# Reading a minibinder interface with ribosomal protein uL23

The target is bacterial uL23, a protein of the large ribosomal subunit. Its binding site spans a face of beta strands and the neighboring helices and loops, where an 85-residue minibinder rests two helices.

Target sequence: MSTIIKKPIITEKATAGNENGIFAFEVDRKANKLEIKRAVEKMYGVHIVDVRTLTYGGGKSSTKFTNRGVVEQKSRVWKKAIVTVAEGETIDLFNNF

Starting binder sequence: SKERMKRLRNIMMILMELLSDYVQENGDPDGKYEYLEEETFEILFGMPADDEKKFEYYLKKLEDLVEKADDPVFKAMYERAKANN

Co-folded model of the target and the binder:
């Protein structure tokens, strides 16, 4: 259950969007929208009417020097989900740490 | 009305998803499309819930971002997001 939703994404300006019922999370990169919906609903006790997913990282490479030689290191791939809760519901991101 | 603000929020959510899909397929060596997604995210999450007077302000912020990016791929995504709302 817990590995699908990794952590909420909190920015200094996210408060207004949360009032619109829109919340952002870092999620397991292999999770699909249905799995994310179910995990958020179970974790927070709300109904989710929309999920959108965004994948970051996968197009970049970097070179890392190690004591065993030079290793090509790709950027970590991570996934952001933006969920919309049903009207009249909310998620309290500050109490779930 | 509330419907216009809701439509604008939905446009930005679709736009961010299109940006992510594009980066997954094509890469983003300059970080440009991730930057554009982050800027769109900041606009979306800064919008007040029911303040209709702010609609034109946030619409202008989004359209200014599209214009300043001067990128035909991003422009096409924006037009698709508007059409699919």
């Amino acid at each position: 259950m817990s590995t699908i939703i990794k952590k909420p994404i909190i920015t200094e300006k996210a408060t207004a969007g949360n009032e619109n019922g829109i919340f952002a999370f870092e999620v397991d990169r292999k999770a699909n929208k249905l799995e994310i919906k179910r995990a958020v609903e179970k974790m927070y006790g709300v109904h989710i009417v929309d999920v959108r997913t965004l994948t970051y990282g996968g197009g970049k490479s970097s070179t890392k020097f190690t004591n065993r030689g030079v290793v090509e290191q790709k950027s970590r791939v991570w996934k952001k989900a933006i969920v919309t809760v049903a009207e009249g519901e909310t998620i309290d991101l500050f109490n779930n740490f | 009305s509330k419907e216009r603000m809701k439509r604008l929020r939905n446009i930005m959510m679709i736009l961010m998803e299109l940006l992510s899909d594009y980066v997954q397929e094509n890469g983003d060596p300059d970080g440009k499309y991730e930057y554009l997604e982050e800027e769109t995210f900041e606009i979306l999450f800064g919008m007040p819930a029911d303040d209709e007077k702010k609609f034109e302000y946030y619409l202008k912020k989004l359209e200014d971002l599209v214009e300043k990016a001067d990128d035909p791929v991003f422009k096409a995504m924006y037009e698709r997001a508007k059409a699919n709302n």

All structures and binding changes here are computed predictions, not laboratory measurements.

Initially, the binder's first helix lies along target R52, L54 and T55, while its second reaches target I22, Y56, K80 and I82. Each step compares one swap in the binder with the current lead, the best design so far.

## Step 1: E37→M

What happens when methionine replaces this glutamate in the second helix?

Prediction: Computed binding is much stronger. Glutamate hydrogen-bonds to target Y56 and forms a salt bridge with target K80. Methionine gives up both but stays against Y56, which binder E38 now touches and hydrogen-bonds to. A flexible nonpolar chain probably suits the spot beside this ring better than a charge. This variant becomes the current lead.

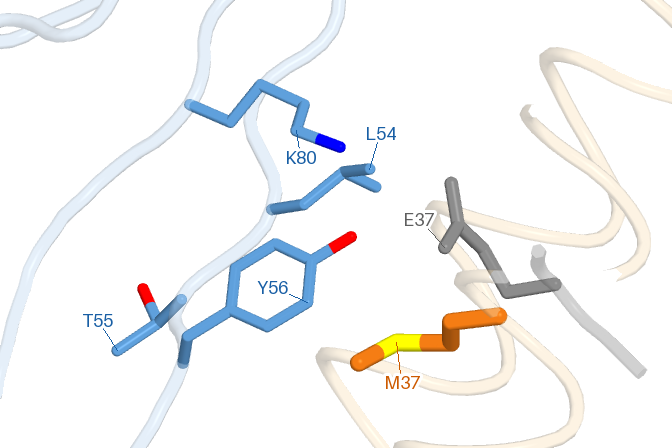
E37→M, with the old side chain gray, the new one orange and target L54, T55, Y56 and K80 blue. Throughout, dashed lines are the polar contacts of just the one model drawn; the text goes by what most predictions agree on, which may be fewer bonds.

## Step 2: F45→S

How does a small serine compare with this second-helix phenylalanine?

Prediction: Modelled affinity is about the same. The ring's contacts with target A14, I22, F23, A24 and I82 give way to contact with target K13. A backbone hydrogen bond to target G17 survives, and the ring appears dispensable. The lead keeps F45.

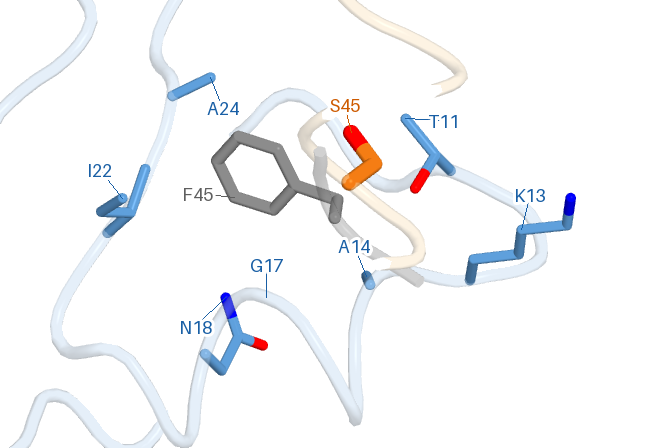
F45→S with target K13, A14, G17, I22 and A24.

## Step 3: E42→Q

Does removing this charge from the second helix matter?

Prediction: The swap is computed to be neutral and is set aside. Glutamate only grazes target K13, and glutamine only grazes target T11 and K13, so there seems little to gain or lose.

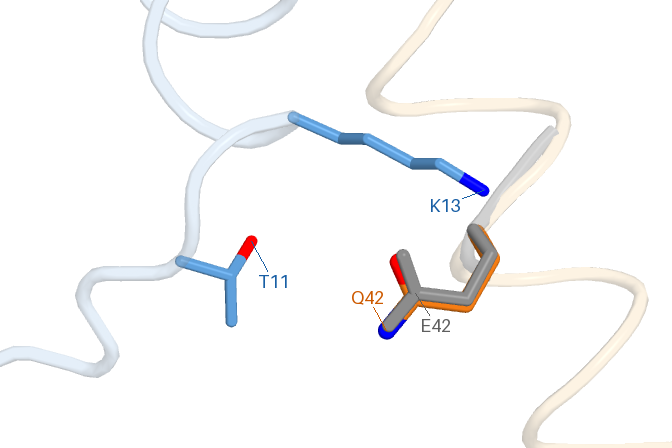
E42→Q with target T11 and K13.

## Step 4: E17→V

What if valine replaces this glutamate in the first helix?

Prediction: Expected binding hardly changes, and E17 stays. Valine loses the salt bridges to target K33 and R52 and a hydrogen bond to target T53's backbone, but still touches R52. Binder N10 gains a hydrogen bond to that arginine, which may compensate.

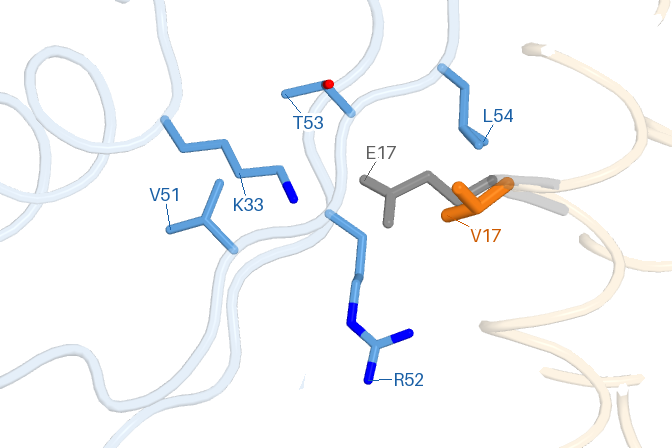
E17→V with target K33, R52 and T53.

## Step 5: E17→W

And what does tryptophan do at the same position?

Prediction: The swap is predicted to destabilize the complex greatly and is dropped. No reliable bound arrangement emerges, so there are no new contacts to read. Since valine loses the same salt bridges harmlessly, bulk near target R52 is the likelier problem.

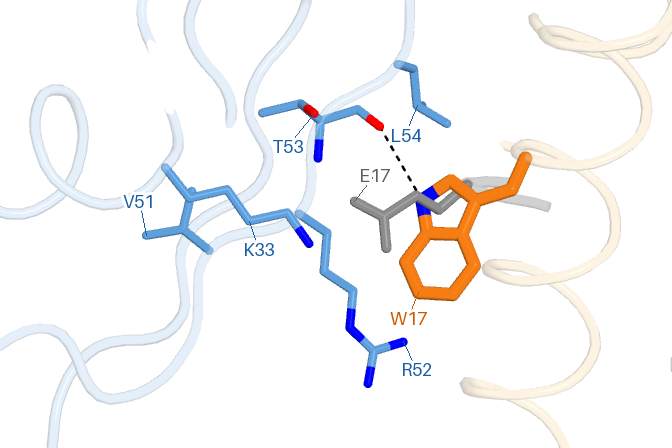
E17→W with target K33, R52 and L54.

## Step 6: L44→F

How does an aromatic ring fare in place of this second-helix leucine?

Prediction: Computed affinity holds level, and L44 remains. Phenylalanine keeps leucine's contact with target I22 and reaches target I82. However, binder M16 loses I82 and binder R9 loses target N20, so the changes may cancel.

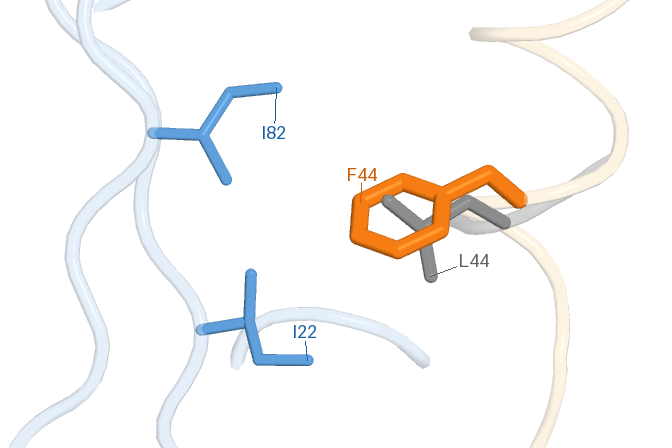
L44→F with target I22 and I82.

## Step 7: S20→T

What does an added methyl group do at this first-helix serine?

Prediction: Modelled binding is far weaker, so S20 stays. Serine sits against target L54 and hydrogen-bonds to the backbone of target T55. Threonine keeps both interactions and also presses against T55, while binder Q24 loses its contact there. The branched side chain may crowd a close approach between helix and strand.

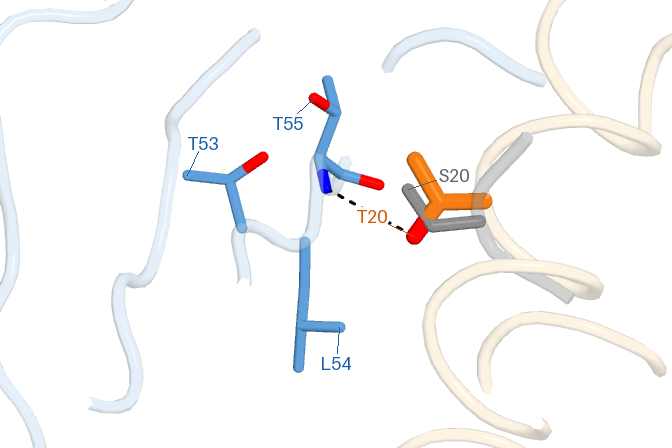
S20→T with target T53, L54 and T55.

## Step 8: Q24→E

What follows from a negative charge one turn farther along?

Prediction: Expected affinity is essentially unchanged. Glutamate touches target T55 as glutamine does and adds a hydrogen bond to it. Such bonds compete with water, which may explain the lack of benefit. The lead retains Q24.

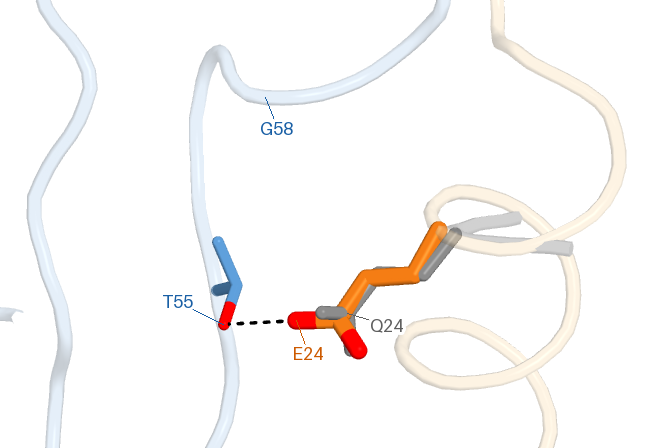
Q24→E with target T55 and G58.

## Step 9: D30→L

What if this aspartate in the loop between the helices becomes leucine?

Prediction: The computed effect is negligible, and the swap is left out. Neither side chain makes a lasting contact with the target, so the added nonpolar surface apparently has no partner.

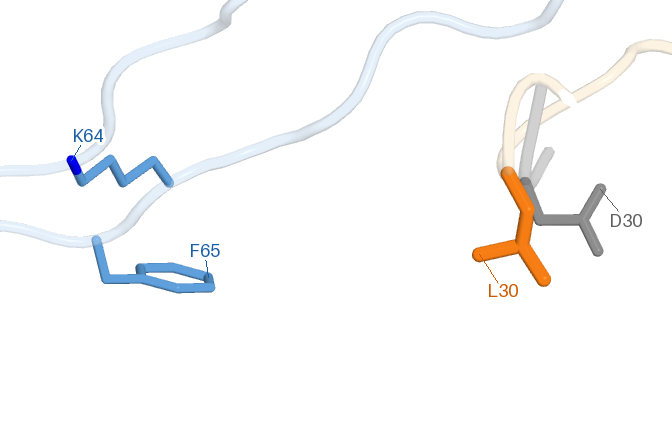
D30→L with target K64 and F65.

## Step 10: V23→L

How does leucine compare with this valine in the first helix?

Prediction: Modelled binding stays about level. Valine just brushes target G59, whereas leucine settles against G58 and G59 in that target loop. The fuller contact brings no evident advantage, and the current lead stands.

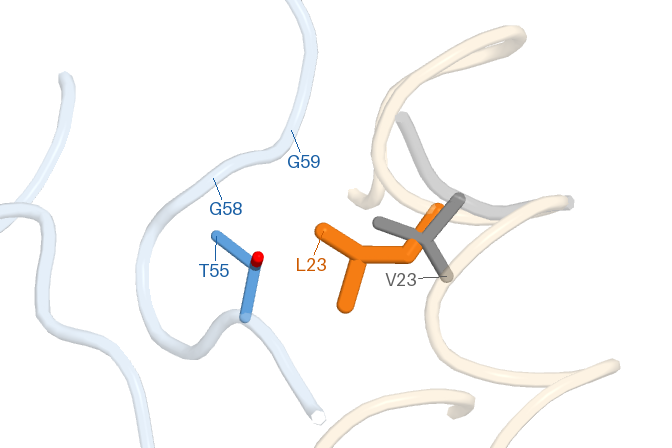
V23→L with target T55, G58 and G59.

## Step 11: E38→F

What happens when phenylalanine replaces this second-helix glutamate?

Prediction: The swap is computed to be unfavorable, so E38 stays. Phenylalanine still lies against target Y56 but cannot supply glutamate's hydrogen bond to it or the salt bridge to target K80. Unlike its neighbor at 37, this position seems to benefit from polar interactions.

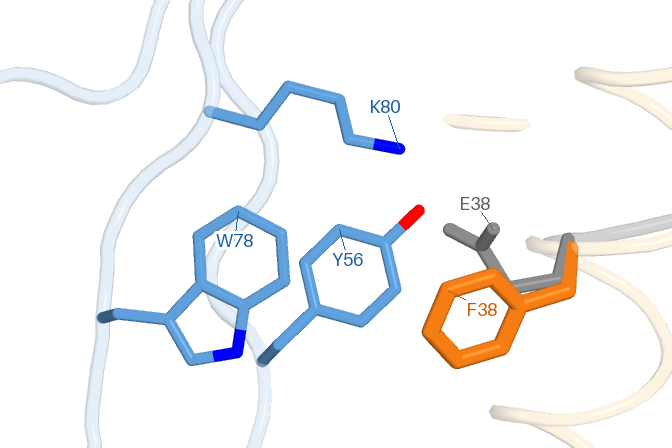
E38→F with target Y56, W78 and K80.

## Step 12: F45→M

Returning to position 45, what does methionine do?

Prediction: The swap is predicted to boost binding and joins the current lead. Methionine keeps contact with target A14 and I22 and the backbone hydrogen bond to target G17. It gives up target F23, A24 and I82 while nestling against G17. A flexible chain may fit the target helix better than a rigid ring or a short serine.

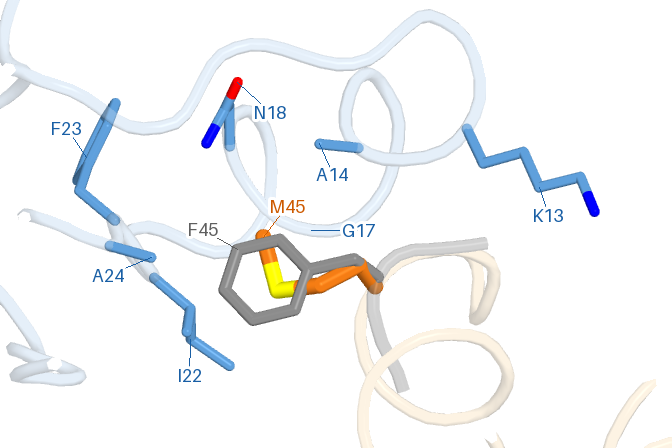
F45→M with target A14, G17, I22, F23 and A24.

## Step 13: Q24→L

Does it matter if position 24 becomes nonpolar?

Prediction: Computed binding is much the same, and Q24 remains. Leucine rests against target T55 just as glutamine does. Together with the glutamate result, this suggests that the contact tolerates varied chemistry.

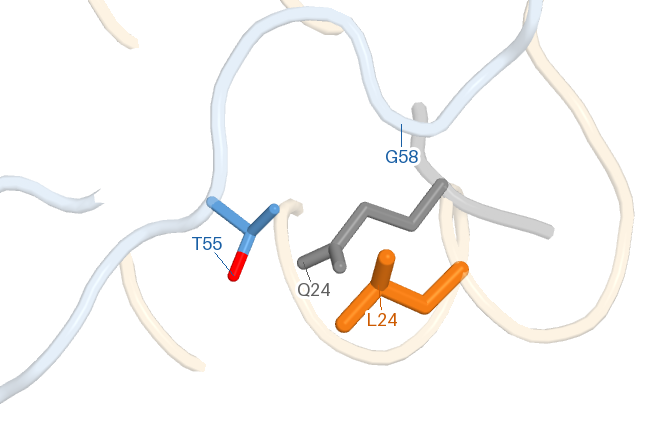
Q24→L with target T55 and G58.

## Step 14: V23→I

How does isoleucine fare at position 23?

Prediction: Modelled affinity increases, and I23 is carried forward. In the current lead, valine lies against target G59, while isoleucine only skims target G58 and G59. These local contacts do not explain the gain. Binder M37 picks up target L54, but it also does so in several neutral swaps.

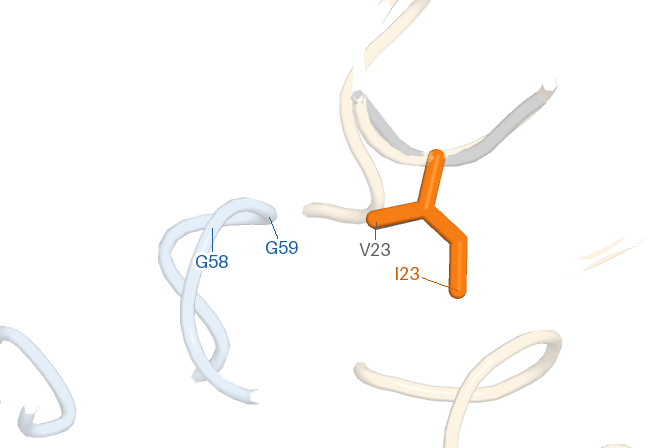
V23→I with target G58 and G59.

## Step 15: M13→F

What if phenylalanine replaces this methionine in the first helix?

Prediction: Expected binding scarcely moves, so M13 stays. The ring preserves contact with target I22 and R52 and adds target I82, while binder R9 loses touch with target N20. There appears to be room for a ring but no reward for it.

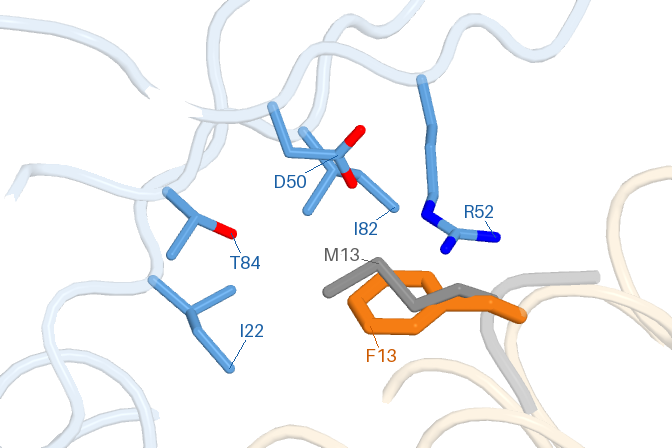
M13→F with target I22, R52 and I82.

## Step 16: M37→K

What does a positive charge do at position 37?

Prediction: Computed affinity decreases sharply, and the lead keeps M37. Lysine retains methionine's contacts with target L54 and Y56 and even hydrogen-bonds to target T55's backbone. The likely cost is partly burying a charge, which would also fit glutamate's poorer showing here.

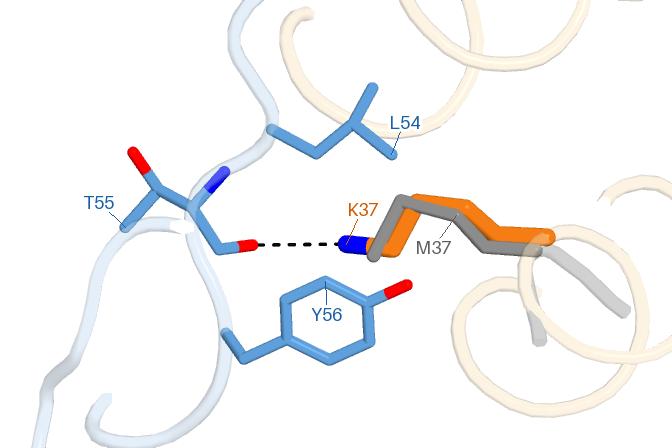
M37→K with target L54, T55 and Y56.

## Step 17: M13→L

How does branched leucine compare with methionine at position 13?

Prediction: The swap is computed to make little difference and is not kept. Leucine stays against target R52 and trades target I22 for I82, while binder R9 gains a hydrogen bond to target N20. Several nonpolar shapes seem to serve equally here.

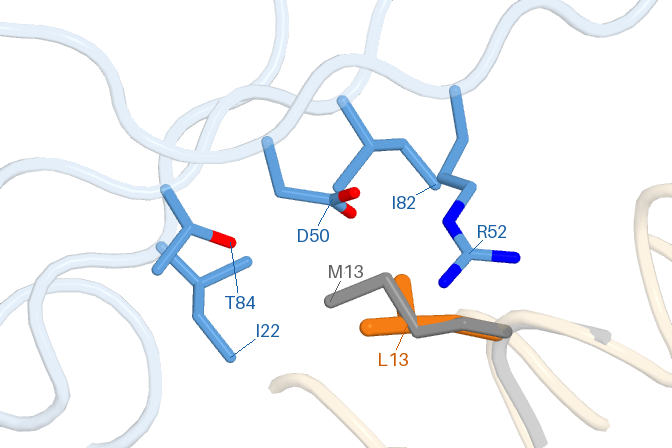
M13→L with target I22, R52 and I82.

## Step 18: S20→Q

What happens with a longer polar side chain at position 20?

Prediction: The swap is predicted to diminish binding greatly, so S20 remains. Glutamine preserves serine's contact with target L54 and hydrogen bond to target T55's backbone. Like threonine, it also leans on T55 while binder Q24 loses that contact, again suggesting too little room.

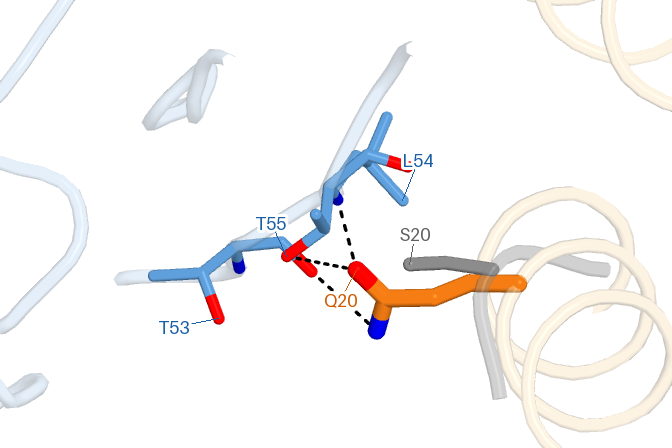
S20→Q with target T53, L54 and T55.

## The resulting design

The best design overall carries V23→I/E37→M/F45→M. Its predicted binding is much stronger than the starting binder's, and its interface is modelled with confidence.

Final binder sequence: SKERMKRLRNIMMILMELLSDYIQENGDPDGKYEYLMEETFEILMGMPADDEKKFEYYLKKLEDLVEKADDPVFKAMYERAKANN

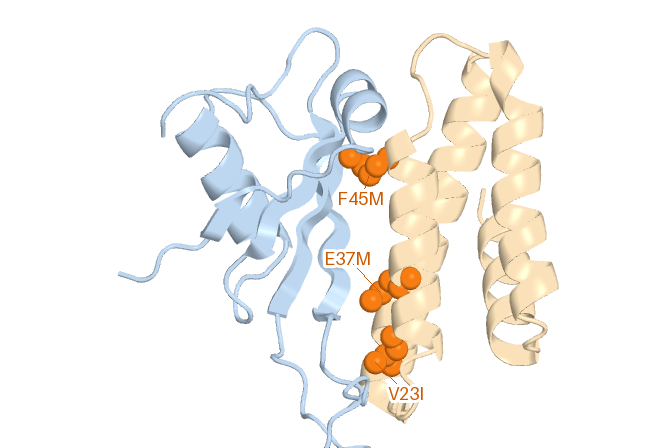
The final complex, with the target pale blue, the binder pale orange and the side chains changed by V23→I/E37→M/F45→M as orange spheres.

## What this target wants from a binder

The predictions favor a close fit along target L54, T55 and Y56: a small serine at binder position 20, an uncharged methionine at 37, and a glutamate at 38 to pair with target Y56 and K80. They also prefer methionine at 45, against target A14, G17 and I22, and isoleucine at 23, for reasons the contacts leave unclear. Binder M16 and F41 provide nonpolar contact around target I82, though neither is varied here.

Binder position 13 accepts several nonpolar side chains, 24 accepts polar or nonpolar ones, and 17 accepts glutamate or valine. The predictions argue against enlarging position 20, placing a charge at 37, or using tryptophan at 17 or phenylalanine at 38.